# Mutating a nanobody against a Nitrospirota cyclase

The target is a cyclase from Nitrospirota.

Target sequence: MDMPTYMLMRLKVRDFFTWKKIYDTQLMKRIEVGLIEKYLFQGTDDTTEVTILYQAKDLARARAFSASPELRERMEKAGVVKGPEIYFLNSYSEAVAMASGF

Starting nanobody, numbered sequentially along the chain: QVQLVESGGGLVQAGGSLRLSCAASGITSSIDATGWYRQAPGKERELVAGISTSNGATYYADSVKGRFTISRDNAKNTVYLQMNSLKPEDTAVYYCAAVDLRRNGLQYWGQGTQVTVSS

This is the structural model for those sequences.
Amino acid sequence: MDMPTYMLMRLKVRDFFTWKKIYDTQLMKRIEVGLIEKYLFQGTDDTTEVTILYQAKDLARARAFSASPELRERMEKAGVVKGPEIYFLNSYSEAVAMASGF
Amino acid sequence: QVQLVESGGGLVQAGGSLRLSCAASGITSSIDATGWYRQAPGKERELVAGISTSNGATYYADSVKGRFTISRDNAKNTVYLQMNSLKPEDTAVYYCAAVDLRRNGLQYWGQGTQVTVSS
Repeated sequence: MDMPTYMLMRLKVRDFFTWKKIYDTQLMKRIEVGLIEKYLFQGTDDTTEVTILYQAKDLARARAFSASPELRERMEKAGVVKGPEIYFLNSYSEAVAMASGF
Repeated sequence: QVQLVESGGGLVQAGGSLRLSCAASGITSSIDATGWYRQAPGKERELVAGISTSNGATYYADSVKGRFTISRDNAKNTVYLQMNSLKPEDTAVYYCAAVDLRRNGLQYWGQGTQVTVSS
């Protein structure tokens, strides 16, 4: 039984809307590597602090994508000034719920 | 819940143009992006172009940049792929696809339309 897997990404951008426009060009490419955006957050005190939670349907592809030079180049062109910080996570609470039949 | 119908395929000489259409029907308000894939015989399906619903951001594969243009007519719930300067290697079945992130990335697919580019 596969554990529900997620990818959390944190970054700081120069301008949110400029970054968002470029980010959105890659939506279908993210689907191809199994990354499904669940939440896109902005910091409550700083809207240029961005946190994104993805479900990672294919952990191996998500790891390769996150390590790719192409991602780094796109981040720089999109105005990312810090990060990305990337964490691969298993959902403990979902794993417990699946085991208990909920 | 969403149906996609492609049209506009056909036979064209190299250097020619075609415009593909993808008409969406059903509950289309949940679509986050629409795009075109193609599949040539013996090859895997590849993403050719995409357009974001929220802000119109576009994506193009390197092999089609400068030759293909994706666009959307919101009033008609229709996405177009204008294909110019066609090459024999563009020959494929072209599929429209739509993404709904709130349905876990569920993609809706059209039936496909054949594009054949003769030399």

Every structure and outcome here is a computed prediction, unverified by measurement.

## Leu101→Ser

Is predicted binding impaired by Leu101→Ser in CDR3? Yes, severely. The leucine rests against target Leu27, while the serine design has no reliable pose. A small polar side chain probably cannot replace that hydrophobic contact.

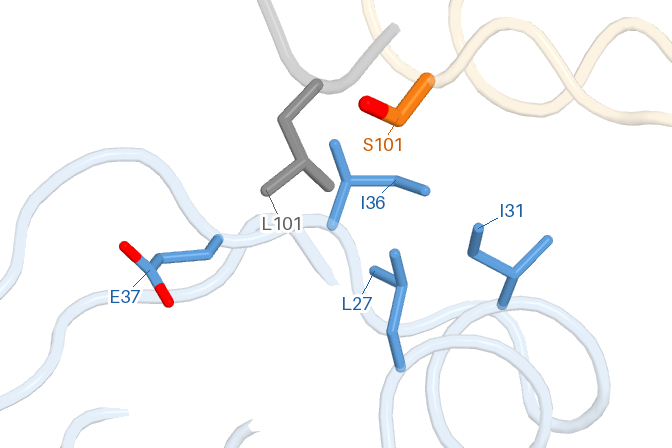
Leu101→Ser near target Leu27 and Ile31, with the old side chain gray, the new one orange and target residues blue. Each close-up shows one of several predicted models, with close polar atoms joined by dashes; the description keeps to bonds found in a majority of the models.

## Gly35→Phe and Leu101→Thr

What is the net effect of Gly35→Phe in CDR1 with Leu101→Thr? A large predicted loss, with no dependable pose. Gly35 only grazes target Met28, so a ring might crowd that spot, and threonine may cover target Leu27 poorly. Either could be responsible.

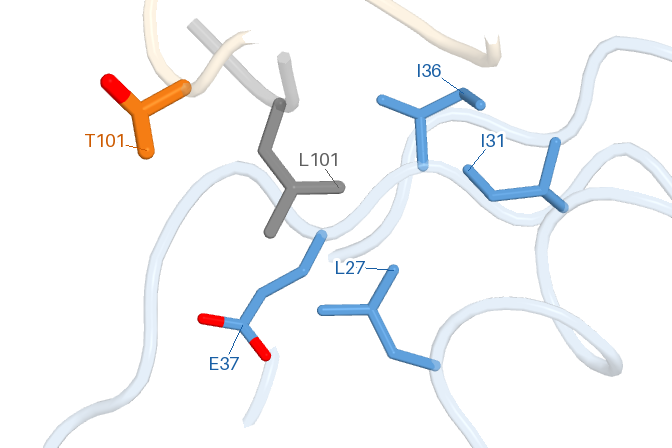
Leu101→Thr, overlaid on the earlier pose, near target Leu27 and Ile31.

## Thr34→Ala

Assume Thr34→Ala is introduced in CDR1. Is binding predicted to drop? No, it stays about level. Both residues merely brush target Met28, suggesting that threonine adds little there. The starting nanobody remains the working design.

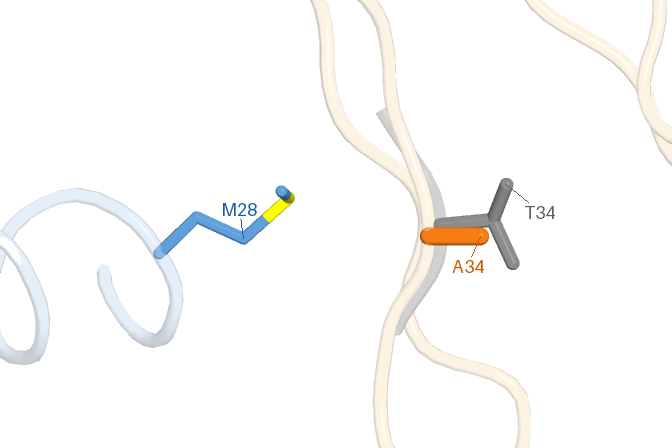
Thr34→Ala beside target Met28.

## Tyr59→Leu

What does Tyr59→Leu in CDR2 do to the interaction? It loosens it greatly in the model, leaving the pose uncertain. Tyrosine lies against target Lys29, and leucine may lack the reach and flat face that suit a lysine's long chain.

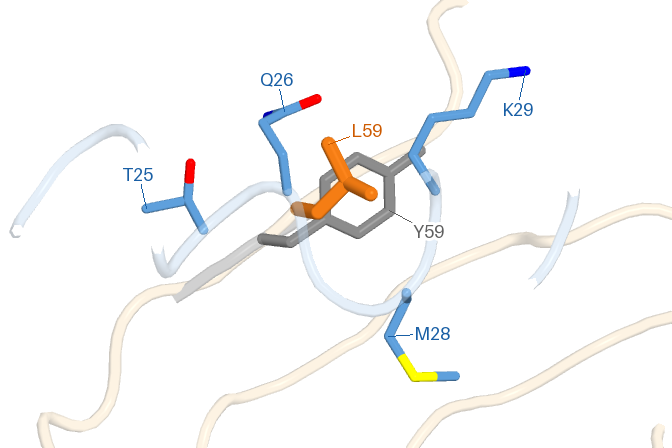
Tyr59→Leu near target Thr25 and Lys29.

## Ser52→Ile

Will the target be bound less tightly after Ser52→Ile in CDR2? Yes, the model says so. Serine hardly meets target Asp24, whereas isoleucine presses against Asp24 and Leu27. Binder Tyr59 gains target Thr25 and Gln26, but binder Ala57 loses Asp24 and Thr25, so the added bulk may displace the loop.

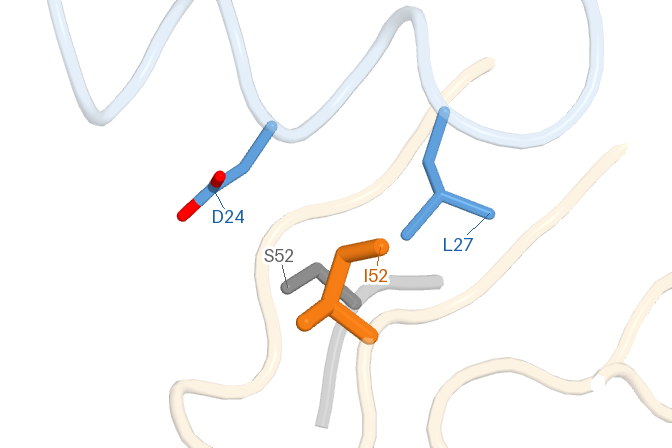
Ser52→Ile with target Asp24 and Leu27.

## Gln107→Arg

Is predicted binding impaired by Gln107→Arg in CDR3? Yes. Both side chains contact target Ile31, and binder Tyr59 picks up target Gln26. However, framework Leu47 loses target Glu32 and binder Val99 loses target Leu27, which may explain the decline.

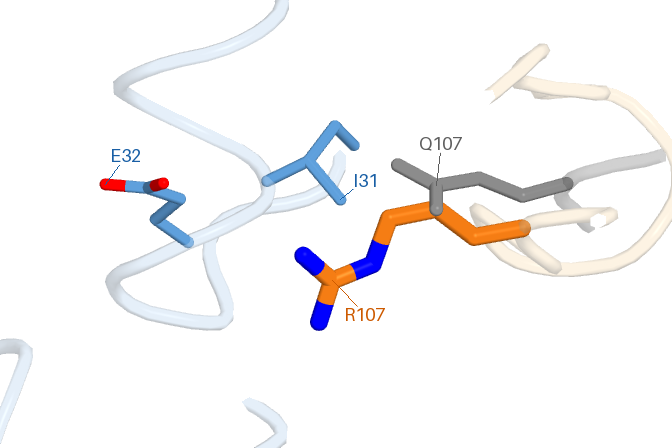
Gln107→Arg near target Ile31 and Glu32.

## Ala57→Val and Val99→Thr

What is the net effect of Ala57→Val in CDR2 with Val99→Thr in CDR3? A predicted loss. Ala57 fits against target Lys21, Asp24 and Thr25; valine keeps only Thr25. Val99 covers target Leu27, Met28 and Ile31; threonine keeps only Ile31.

Binder Leu101 gains Ile31, but binder Ala33 loses Met28 and Asn55 its hydrogen bond to Asp24. Both extra bulk and extra polarity may contribute.

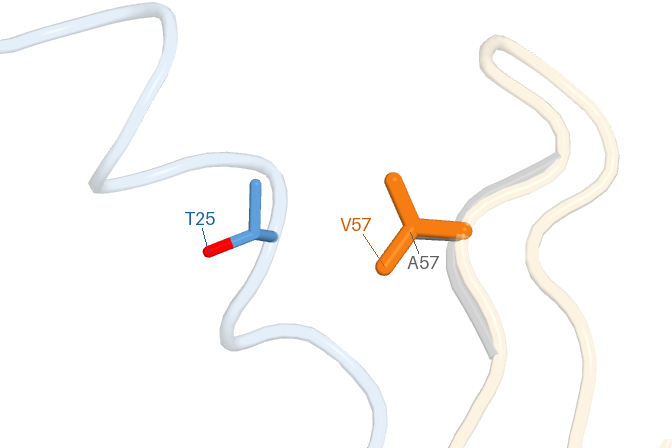
Ala57→Val beside target Thr25, with the old binder overlaid on the new pose.

## Asn104→Asp

Assume Asn104→Asp is introduced in CDR3. Is binding predicted to drop? No, it is predicted to rise. The hydrogen bond to target Lys38 becomes a salt bridge, and the backbone hydrogen bond to target Lys57 survives. Aspartate probably helps by adding a complementary charge in nearly the same shape. This becomes the working design.

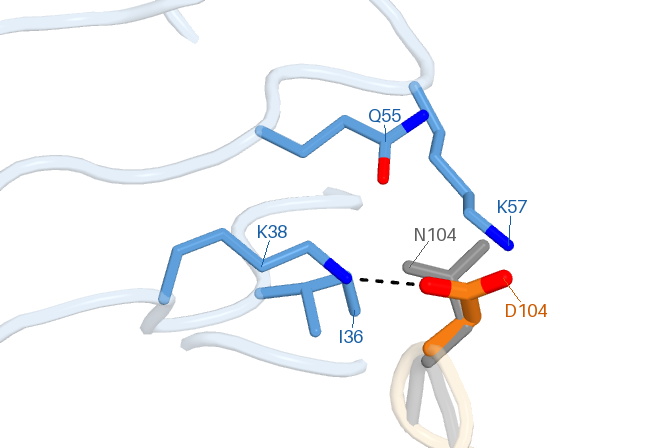
Asn104→Asp with target Lys38 and Lys57.

## Ala33→Ser and Gly35→Arg

What do Ala33→Ser and Gly35→Arg in CDR1 do to the interaction? They are predicted to loosen it sharply, and no convincing pose emerges. Ala33 nestles against target Leu27 and Met28, and Gly35 skims Met28. A hydroxyl, a bulky charged group, or both may suit this hydrophobic patch poorly.

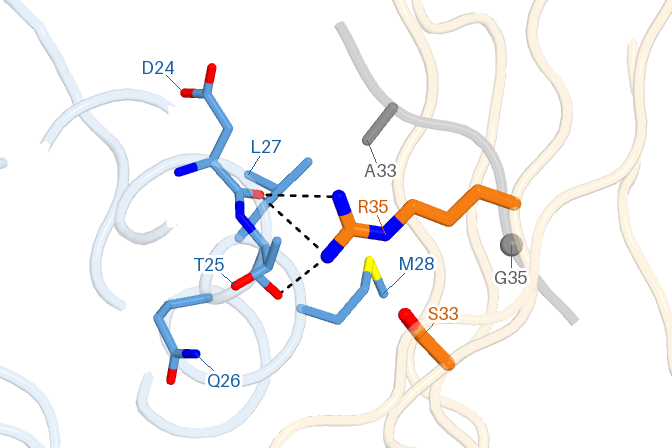
Ala33→Ser and Gly35→Arg near target Leu27 and Met28.

## Ser52→Val and Thr58→Arg

Will the target be bound less tightly after Ser52→Val and Thr58→Arg in CDR2? No, more tightly, by prediction. Valine reaches target Asp24 and Leu27, while arginine, like threonine, only skims target Thr25. Binder Ser54 loses a hydrogen bond to Asp24, and Asn55 its packing there.

Unlike isoleucine, valine leaves the contacts of binder Ala57 intact, perhaps by being smaller, though neither mutation is tested alone. Both join the working design.

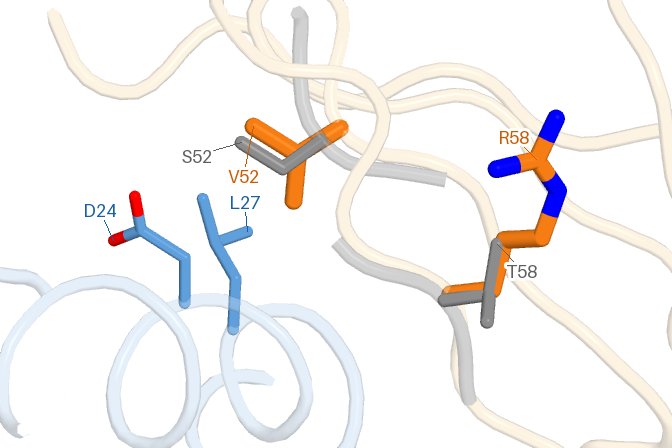
Ser52→Val and Thr58→Arg, shown with target Asp24 and Leu27.

## Val52→Ser and Tyr59→Glu

Is predicted binding impaired by Val52→Ser with Tyr59→Glu? Yes. Serine gives up valine's fit against target Asp24 and Leu27. Tyr59 lies against target Thr25 and Lys29; glutamate instead contacts Thr25, Gln26 and Met28 and hydrogen-bonds to the backbone of Leu27, Met28 and Lys29.

Binder Asn55 and Tyr60 also gain contacts, while Val99 loses target Met28. The new polar bonds may not repay the lost hydrophobic packing.

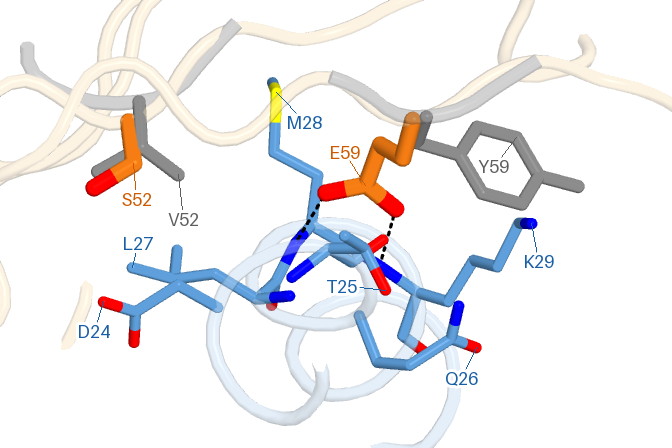
Val52→Ser and Tyr59→Glu along target Asp24 to Lys29.

## Val52→Ile and Tyr59→Phe

What is the net effect of Val52→Ile with Tyr59→Phe? A large predicted loss. Isoleucine keeps target Asp24 and Leu27, but binder Ala57 again loses Asp24. Phenylalanine retains target Lys29 and lets go of Thr25. Crowding and the missing hydroxyl could both matter, though these modest changes hardly explain so steep a fall.

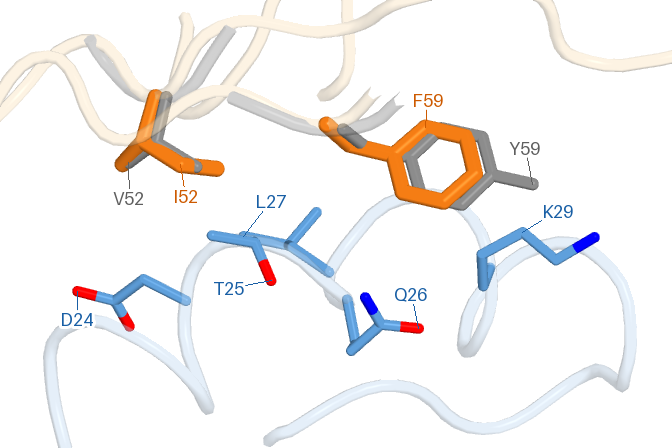
Val52→Ile and Tyr59→Phe near target Asp24, Thr25, Leu27 and Lys29.

## Gln107→Ile

Assume Gln107→Ile is introduced. Is binding predicted to drop? No, it holds roughly level. Isoleucine meets target Ile31 as glutamine does, so this position seems to accept either uncharged side chain. The working design keeps glutamine.

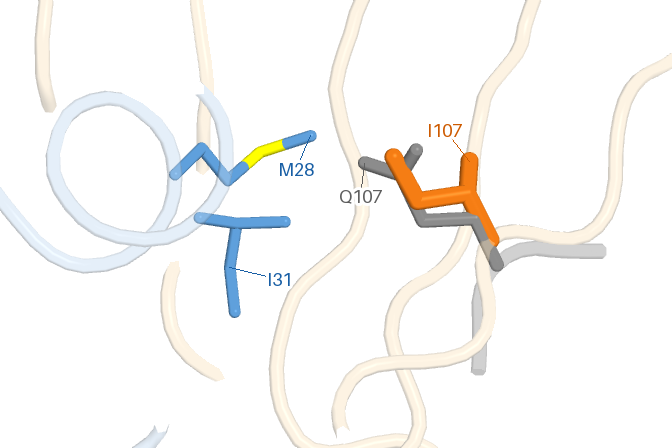
Gln107→Ile near target Met28 and Ile31.

## Val52→Arg and Asn55→Arg

What do Val52→Arg and Asn55→Arg in CDR2 do to the interaction? They loosen it in the model. Arg52 keeps valine's contacts and adds a salt bridge to target Asp24 and a hydrogen bond to its backbone, but sits near positively charged target Arg30. Arg55 forfeits asparagine's hydrogen bond to Asp24 and finds no lasting partner. Repulsion, that lost bond, or both may outweigh the gains.

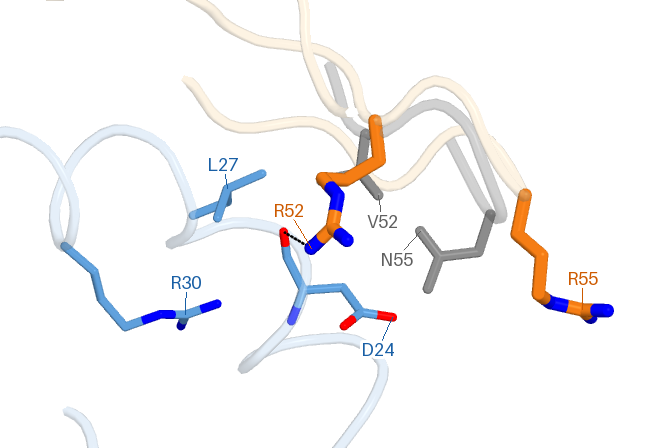
Val52→Arg and Asn55→Arg with target Asp24, Leu27 and Arg30.

## Gly50→Asp and Val99→Ile

Will the target be bound less tightly after Gly50→Asp in CDR2 and Val99→Ile? Yes, far less tightly, by prediction. Isoleucine preserves valine's contacts with target Leu27, Met28 and Ile31. Aspartate presses on Met28, which glycine scarcely reaches. Burying a charge against methionine is plausibly costly, but isoleucine's bulk cannot be ruled out.

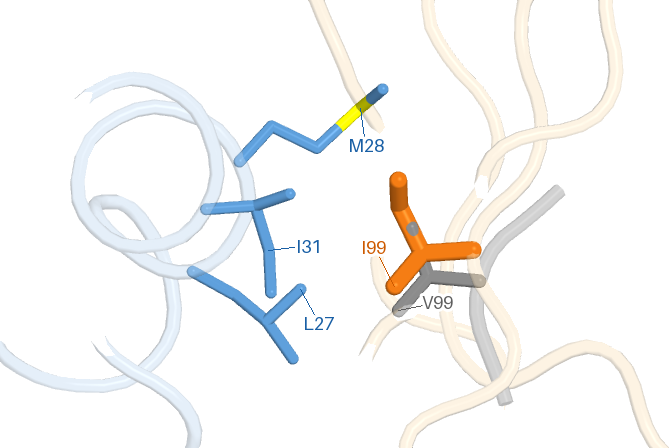
Val99→Ile with target Leu27, Met28 and Ile31.

## Asp32→Tyr

Is predicted binding impaired by Asp32→Tyr in CDR1? Yes, severely, and the model settles on no trustworthy pose. Aspartate only grazes target Leu27, so its contacts do not explain this. The ring might crowd the interface or reshape the loop.

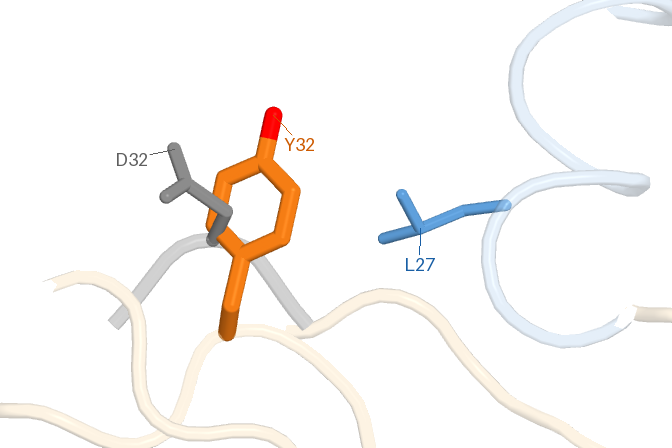
Asp32→Tyr beside target Leu27.

## Tyr59→Gly

What is the net effect of Tyr59→Gly? A large predicted loss, with the pose left in doubt. Glycine removes the side chain that spans target Thr25 and Lys29. Every replacement tried here comes with a decline, suggesting that the whole tyrosine matters.

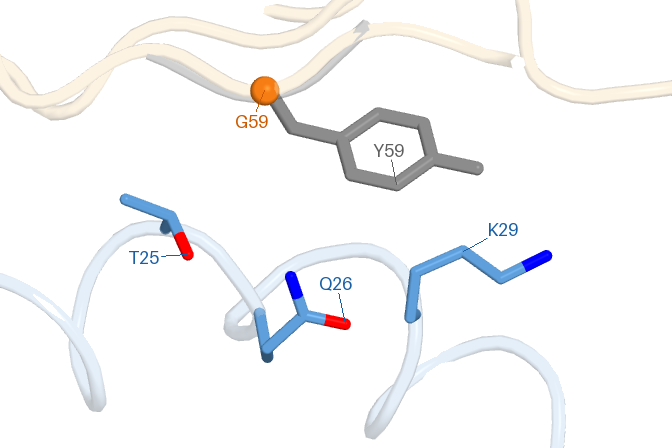
Tyr59→Gly, overlaid on the earlier pose, near target Thr25, Gln26 and Lys29.

## Arg58→Ala and Asp100→Ser

Assume Arg58→Ala in CDR2 and Asp100→Ser in CDR3 are introduced. Is binding predicted to drop? No, it is predicted to rise. Position 58 still just brushes target Thr25, position 100 has no persistent target contact before or after, and framework Tyr37 loses target Met28. The contacts do not explain the gain. Both mutations are kept.

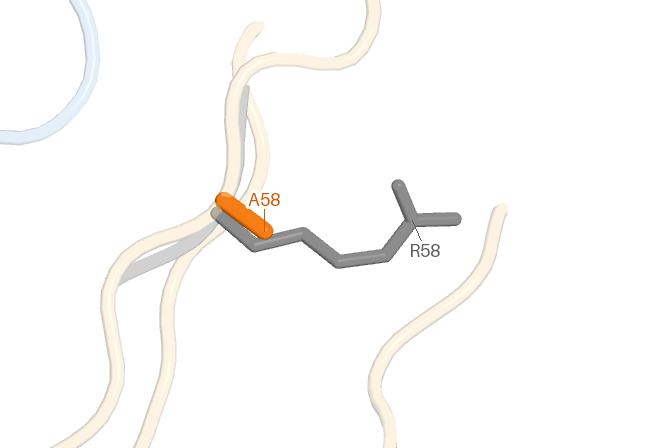
Arg58→Ala, with no target residue close enough to be drawn.

## What the predictions favor

This last design is the best overall, with a confidently modelled interface and much better predicted binding than the start. It carries Ser52→Val, Thr58→Ala, Asp100→Ser and Asn104→Asp.

Final sequence: QVQLVESGGGLVQAGGSLRLSCAASGITSSIDATGWYRQAPGKERELVAGIVTSNGAAYYADSVKGRFTISRDNAKNTVYLQMNSLKPEDTAVYYCAAVSLRRDGLQYWGQGTQVTVSS

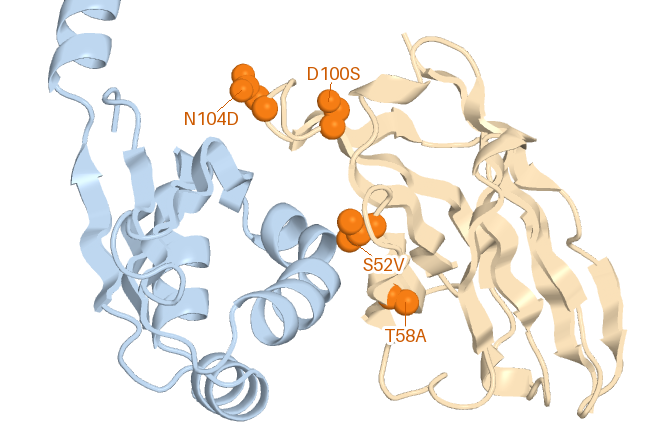
The final complex, with the target pale blue, the binder pale orange and side chains that differ from the start as orange spheres.

The predictions favor covering the target's helical patch of Leu27, Met28 and Ile31 with nonpolar side chains: binder Ala33, Val99 and Leu101, with framework Leu47 at Met28 and Lys29. In CDR2, they favor a compact Val52 against target Asp24 and Leu27, a small Ala57 against Lys21, Asp24 and Thr25, and tyrosine at binder position 59 across Thr25 and Lys29.

Around this core, the favored polar groups have specific partners. Binder Asp104 forms a salt bridge with target Lys38 and a backbone hydrogen bond to Lys57, binder Asn55 hydrogen-bonds to target Asp24, and framework Tyr37 to target Glu32. Binder position 34 tolerates alanine, and 107 takes glutamine or isoleucine.

The predictions argue against replacing binder Tyr59 or Asp32, making 101 small and polar, or placing isoleucine at 52 or arginine at 107. On the weaker evidence of paired mutations, they also discourage bulk or charge at binder Gly35 and Gly50, and arginines at 52 and 55.